# Designing a minibinder against a GntR-family regulator

A surface that mixes branched hydrocarbon side chains with charged and polar groups poses a double problem: a binder must cover the greasy parts while leaving the polar ones either water or a new hydrogen-bond partner. The site studied here, on a GntR-family transcriptional regulator from Lactobacillales, was such a surface, built from both helices and loops.

Target sequence, possibly one domain of the protein: MNILLSHKSNKPIYEQIKSQIKNSILSGQLIEGEPLPSIRKLAKDLEVSVITTKRAYEDLEAEGYVTSLVGKGTFVAKQEVGKLKESKIRQIEHHLEIVIEDAQVVGLSLENLQQLLKSKFKEE

Starting minibinder, 73 residues: SEEDEKKFKFEESDLKIFLKRAKILSKDGKVTKESLKKAFEEQLGSPFEGENAEEDRRAFKVFLKKLRDYIVN

Co-folded model of the target and the binder:
């Protein structure tokens, strides 16, 4: 599991950790039942506070991506196909809202956005 | 509060990380409340905005108390 943190990002460190672990689960790099490092080991390896890694793991558990077992650690939870698809669709919708806001600032029409989207889909 | 202190447990290693970041984030190398706030926000997000703002404000208060106790000792 490779986690690369940026102090120049506009995202807090805990969110960077959470996002990268979530993406590793969604991509299949981390599979159901696979153990995650302890919050203290991860904090030491990344040179971040333990409360930061604890926050990231708590969020991942609340979102259903991991499960903590008392005395045994934290493990990748079973992922329901419909839940993962719905979560990804919500994420796409969020990004589209940002795109639409920016488009309005510069006066792009729906047709302009449709052409941009078509162009992006043609990129491999 | 005492419940918040148990919930938001800052280890000594955590305080060292926050102090290091607070020095880097200050322009003159001097640790201030503002540079400590920036260090906290870098790790955990703004305690005054966002989805977890109330919890983060409580965590920030505990952070400042623990840091003050650490510096005095």
């Amino acid at each position: 599991m490779n986690i690369l943190l940026s102090h120049k990002s506009n995202k807090p460190i805990y969110e960077q950790i959470k996002s990268q672990i979530k993406n590793s689960i969604l991509s299949g790099q981390l599979i159901e039942g696979e153990p995650l490092p302890s919050i203290r080991k991860l904090a030491k390896d990344l040179e971040v506070s333990v409360i930061t890694t604890k926050r990231a793991y708590e969020d991942l558990e609340a979102e259903g991506y991991v499960t903590s077992l008392v005395g045994k650690g934290t493990f990748v939870a079973k992922q329901e196909v419909g839940k993962l698809k719905e979560s990804k669709i919500r994420q796409i919708e969020h990004h589209l809202e940002i795109v639409i806001e920016d488009a309005q600032v510069v006066g792009l029409s729906l047709e302009n956005l449709q052409q941009l989207l078509k162009s992006k889909f043609k990129e491999e | 509060s005492e419940e918040d202190e148990k919930k938001f447990k800052f280890e000594e290693s955590d305080l060292k990380i926050f102090l290091k970041r607070a020095k880097i984030l200050s322009k003159d190398g001097k640790v201030t409340k503002e540079s400590l706030k920036k260090a906290f926000e870098e790790q955990l997000g703004s305690p005054f905005e966002g989805e977890n703002a109330e919890e983060d404000r409580r965590a920030f208060k505990v952070f400042l108390k623990k840091l003050r106790d650490y510096i005095v000792n």

All structures and outcomes here were computed, and none was tested at the bench.

At the start, binder helix 2 lay against target H7, V48, S49 and V50, while helix 3 met target H7, I13, Y14, I51, T52 and R55. Binder E11 and D56 formed salt bridges with target R40 and R55, respectively. Each mutant was made from the best design so far and compared with it.

## S13→Y

S13→Y, in binder helix 2, was favored by the calculation. The serine had made no lasting contact. The tyrosine lay against target A43, K44, V48 and V50 and hydrogen-bonded to the backbone of A43 and V48, while binder I17 gained contact with target E47. A large ring with a polar tip probably suited this mix of hydrocarbon and exposed backbone. The mutation was kept.

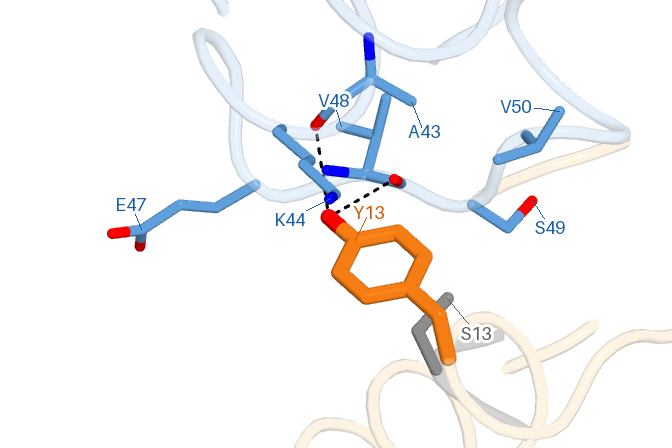
Binder S13→Y, with the old side chain gray, the new one orange, and target A43, K44, E47, V48, S49 and V50 blue. The close-ups each come from a single predicted structure, whose polar contacts are dashed; a bond that most other predictions lack is treated as absent in the text.

## A59→M

With A59→M in helix 4, the design was more likely to bind, by the model. Alanine had no steady hold on the target, whereas methionine reached target I51; binder L44 also settled against target R55. The longer, flexible side chain plausibly covered more of the isoleucine's nonpolar surface. It was carried forward.

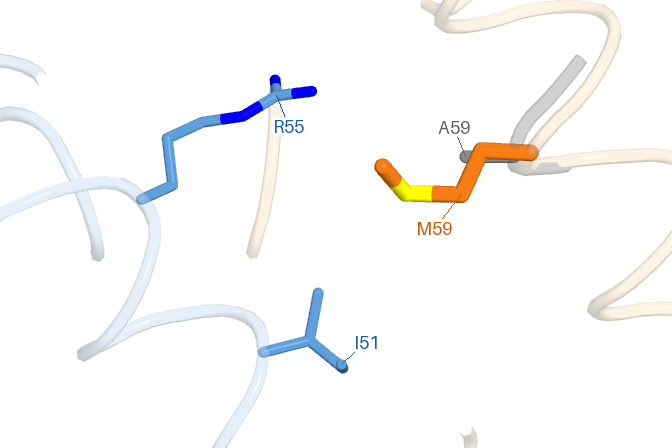
Binder A59→M beside target I51 and R55.

## D56→N

The calculation favored D56→N, also in helix 4. The salt bridge to target R55 became a hydrogen bond from a neutral amide. Binder Q43 gained a hydrogen bond to the backbone of target S49, and binder N52 to target Y14, although binder L44 no longer rested against R55. A charge pair was apparently unnecessary here, and the benefit may have come from the surrounding adjustments. The asparagine stayed.

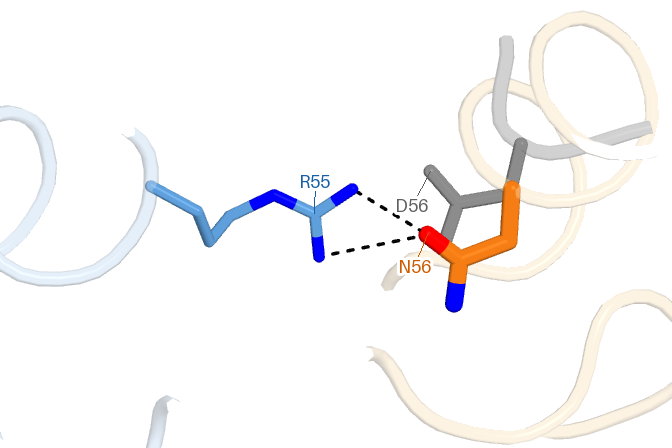
Binder D56→N beside target R55.

## E11→D

E11→D, in a binder loop, left the prediction about the same. The shorter acid still formed the salt bridge with target R40, suggesting that either length could serve. Binder L44 lost contact with target I51 at no evident cost. The best design so far retained its glutamate.

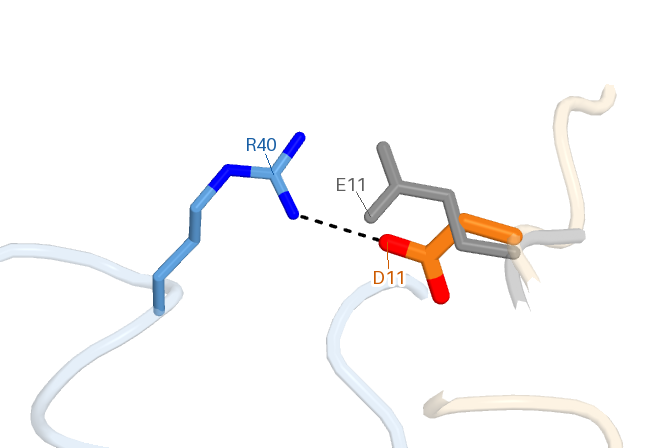
Binder E11→D with target R40.

## E42→Y

E42→Y, in helix 3, was disfavored by the calculation. Tyrosine preserved the hydrogen bond to target H7 and the main-chain bond to target I13, and also leaned on I13. Elsewhere, binder F18 gained target I51 and binder Q43 gained target V48, but binder Y13, I17 and R21 lost target A43, E47 and H7, respectively. The bulky ring may have shifted the seating of helix 2. The mutation was dropped.

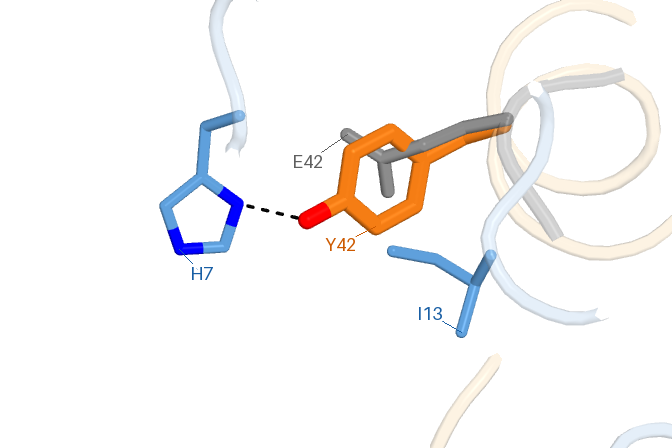
Binder E42→Y with target H7 and I13.

## K9→R + E11→S + L44→V

The mutant K9→R + E11→S + L44→V was less likely to bind, by the model. At binder loop position 9, arginine only grazed target I51, as lysine had. Serine at 11 gave up the salt bridge to target R40. In helix 3, valine lost leucine's contacts with target I51 and T52, although its backbone hydrogen-bonded to target R55. Either loss could have mattered, but their effects could not be separated. None of these mutations was kept.

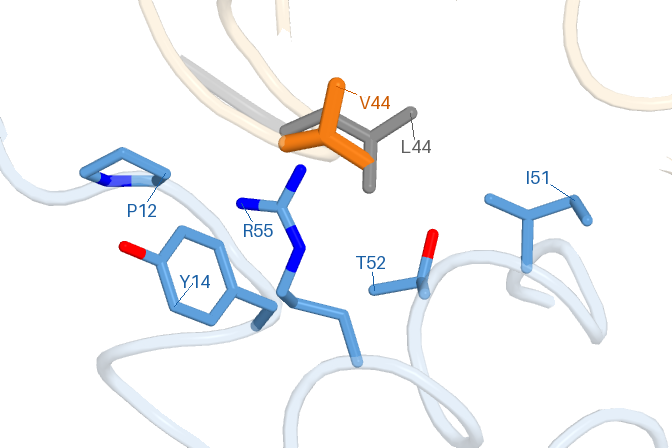
Binder L44→V among target P12, Y14, I51, T52 and R55.

## L44→W

The calculation disfavored L44→W. Tryptophan touched target I51 and R55 and bonded to R55 through its backbone, but lacked leucine's contact with target T52. Binder Q43 gained contact with target I13 while losing its hydrogen bond to the backbone of target S49. Since valine had also lost T52, leucine's size and shape may have fitted this spot better than either. Leucine remained.

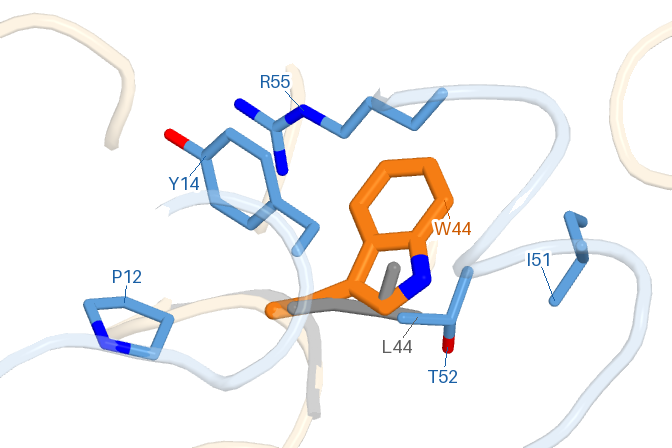
Binder L44→W among target P12, Y14, I51, T52 and R55.

## D14→I + R21→F + L44→M

D14→I + R21→F + L44→M was strongly disfavored by the calculation, and the binder could not be placed reliably. Previously, D14 in binder helix 2 had touched target S49 and V50 and hydrogen-bonded to the V50 backbone. Binder R21 had bonded to target H7, and binder L44 had covered target I51 and T52. Replacing polar partners with hydrocarbons was a plausible cause, but no single mutation could be blamed. The mutant was discarded.

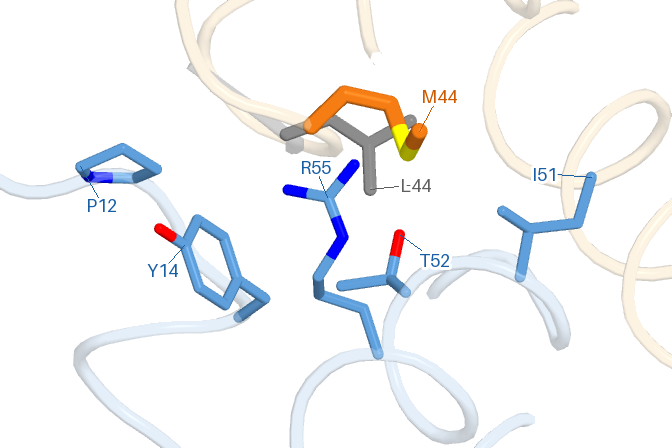
Binder L44→M, with the mutant laid onto the earlier design's pose, near target P12, Y14, I51, T52 and R55.

## G45→N

G45→N, in the loop after helix 3, made the design far less likely to bind, by the model. Glycine had only brushed target P12, and the mutant had no dependable bound arrangement, so contacts did not explain the result. The loop may have needed glycine's small size or its unusual backbone angles. Glycine was retained.

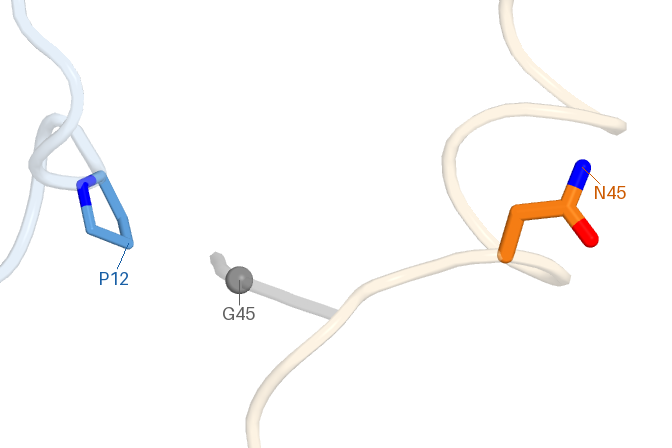
Binder G45→N, with the mutant laid onto the earlier design's pose, near target P12.

## I17→V

The calculation was about indifferent to I17→V in helix 2. Valine still met target V48 but no longer reached target E47. Meanwhile, binder E42 gained contact with target I13, and binder Q43 a hydrogen bond to target S49. The E47 contact seemed dispensable or easily offset. The mutation was not adopted.

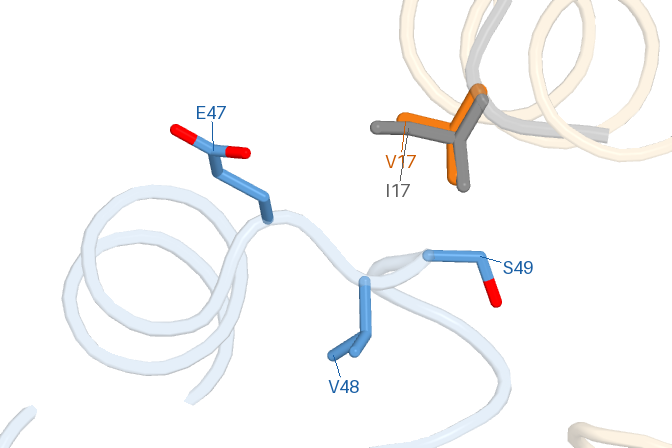
Binder I17→V with target E47, V48 and S49.

## K9→P + Q43→Y + E55→L

K9→P + Q43→Y + E55→L was favored by the calculation. Proline rested against target I51 and K54, where lysine had only skimmed I51. In helix 3, tyrosine exchanged glutamine's hydrogen bonds to target T52 and the S49 backbone for close contact with target H7, I13, V48 and T52. Its main chain bonded to target I13 as well as Y14. Binder position 55, in helix 4, remained at the fringe of target R55.

Helix 2 also adjusted. Binder D14 touched target I51 and hydrogen-bonded to its backbone, binder Y13 traded packing against target A43 and K44 for S49, and binder I17 left target E47. Better nonpolar coverage was a reasonable explanation, though no mutation could take the credit alone. All three were carried forward.

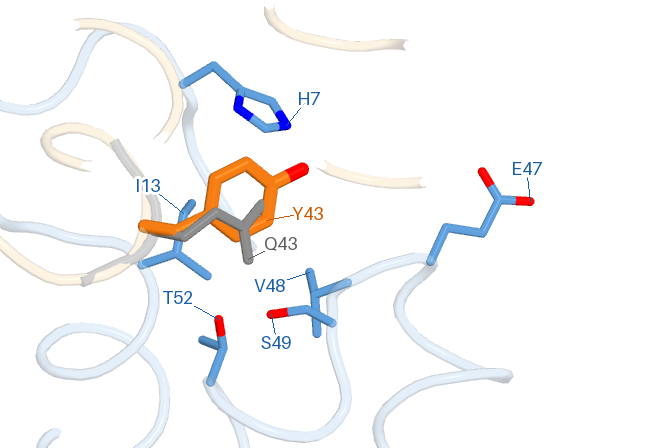
Binder Q43→Y among target H7, I13, E47, V48, S49 and T52.

## E41→Q + L55→M + N56→V

With E41→Q + L55→M + N56→V, binding became less likely, by the model. Binder position 41, in helix 3, still scarcely reached target P12. Methionine lay against target R55 more closely than leucine had, but valine could not supply asparagine's hydrogen bond to that arginine, and binder P9 lost target I51. Removing the arginine's polar partner may have outweighed the added packing. The mutant was set aside.

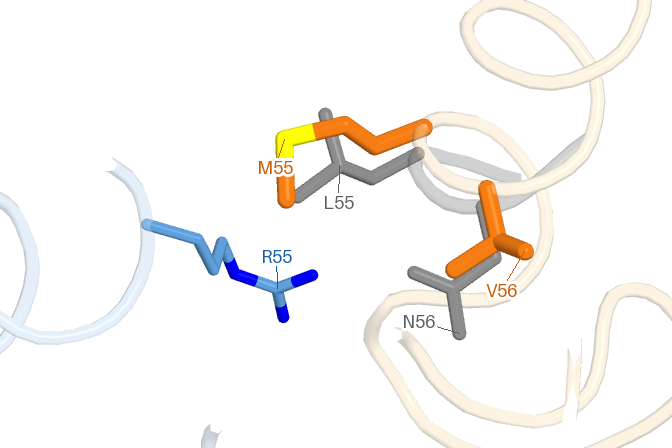
Binder L55→M + N56→V beside target R55.

## E41→Q

On its own, E41→Q was neither favored nor disfavored by the calculation. Acid and amide alike made only glancing contact with target P12. This suggested that the preceding setback involved binder positions 55 or 56, without distinguishing between them. Glutamate stayed.

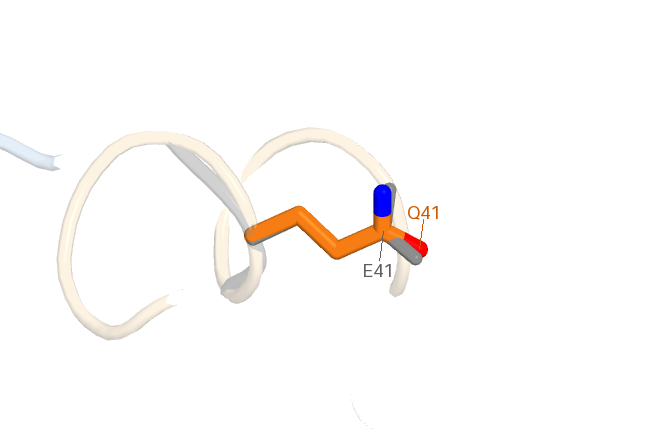
Binder E41→Q, with no target residue close enough to be drawn.

## E42→M

E42→M left the design about as likely to bind, by the model. Methionine lost the hydrogen bond to target H7 but still touched it and kept the main-chain bond to target I13. Binder R21 gained a hydrogen bond to H7, perhaps compensating. Binder P9 lost target I51, and binder Y43 lost its contact with target H7 and its main-chain bond to I13. Given the earlier tyrosine result, flexibility seemed to matter more than charge here. The mutation was not kept.

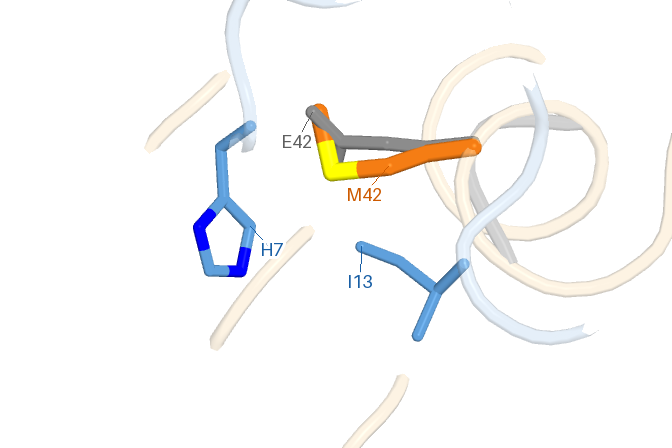
Binder E42→M with target H7 and I13.

## Y43→R

The calculation strongly disfavored Y43→R. Arginine kept contact with target I13 and the main-chain bond to target Y14, but lost target H7, V48 and T52 and the main-chain bond to I13. Binder Y13 also lost its hydrogen bonds to target A43 and V48 and its contact with S49. A charged chain probably substituted poorly for a ring in this partly nonpolar spot. Tyrosine was retained.

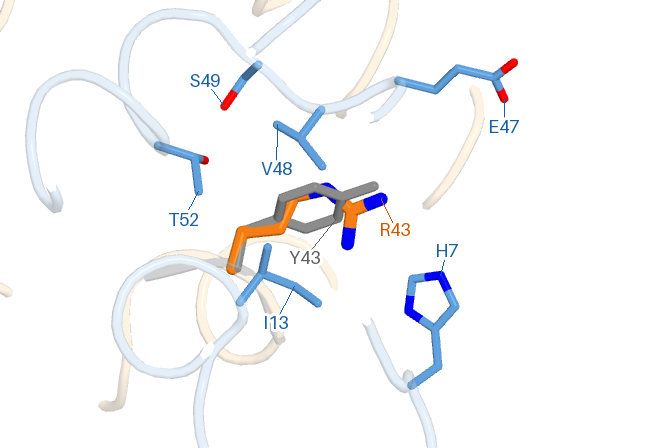
Binder Y43→R among target H7, I13, E47, V48, S49 and T52.

## F10→N

The loop mutant F10→N was less likely to bind, by the model. Phenylalanine had covered target I51, whereas asparagine touched target V50 instead, and binder D14 also lost its packing against I51. Binder F8 and L44 moved against I51, and L44 against target R55, but these contacts apparently did not replace the ring. The mutation was dropped.

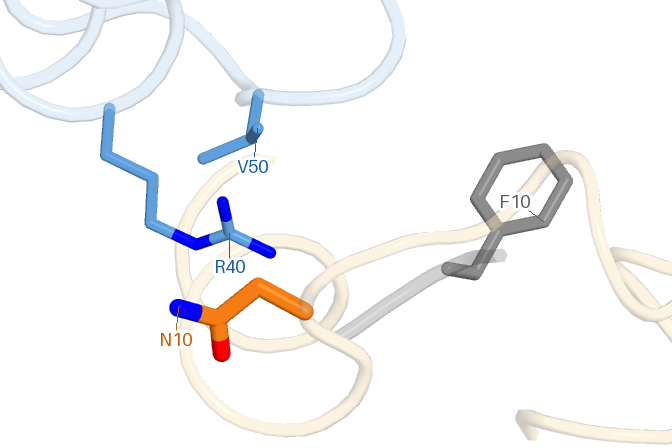
Binder F10→N, with the old binder laid onto the new pose, near target R40 and V50.

## S13→Y + A59→M + D56→N + K9→P + Q43→Y + E55→L

The best design overall carried these six mutations. The calculation strongly favored it over the start, and its interface was predicted with confidence.

Final sequence: SEEDEKKFPFEEYDLKIFLKRAKILSKDGKVTKESLKKAFEEYLGSPFEGENAELNRRMFKVFLKKLRDYIVN

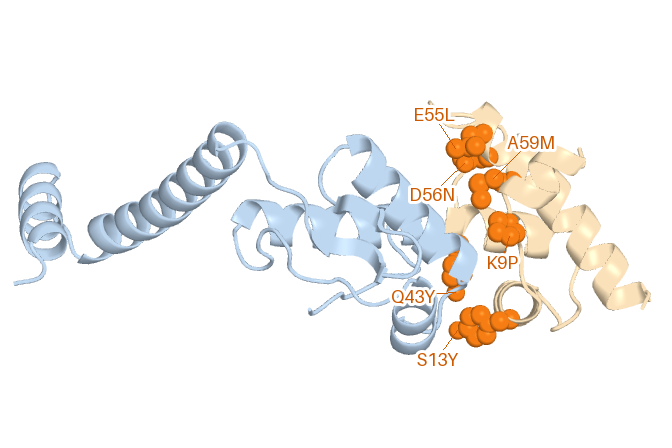
The whole final complex, with the target pale blue, the binder pale orange and the side chains that differ from the start as orange spheres.

For this target, the predictions favored nonpolar cover for target I51, supplied by binder F10 and M59 alongside P9 and F18. They favored tyrosine at binder position 13, bonding to the backbone of target A43 and V48. Tyrosine at binder position 43, among target H7, I13, V48 and T52, far outperformed arginine, although its advantage over glutamine was never isolated.

Among the binder's polar contacts, the model preferred an amide to an acid at 56, facing target R55. It accepted either acid at 11, facing target R40, and glutamate or methionine at 42, facing target H7. Binder D14, R21 and L44 looked worth preserving, though the first two were changed only in combination.

The binder changes to avoid, by these predictions, were asparagine in place of G45 and arginine at 43 above all, followed by tyrosine at 42, tryptophan at 44 and asparagine in place of the ring at 10.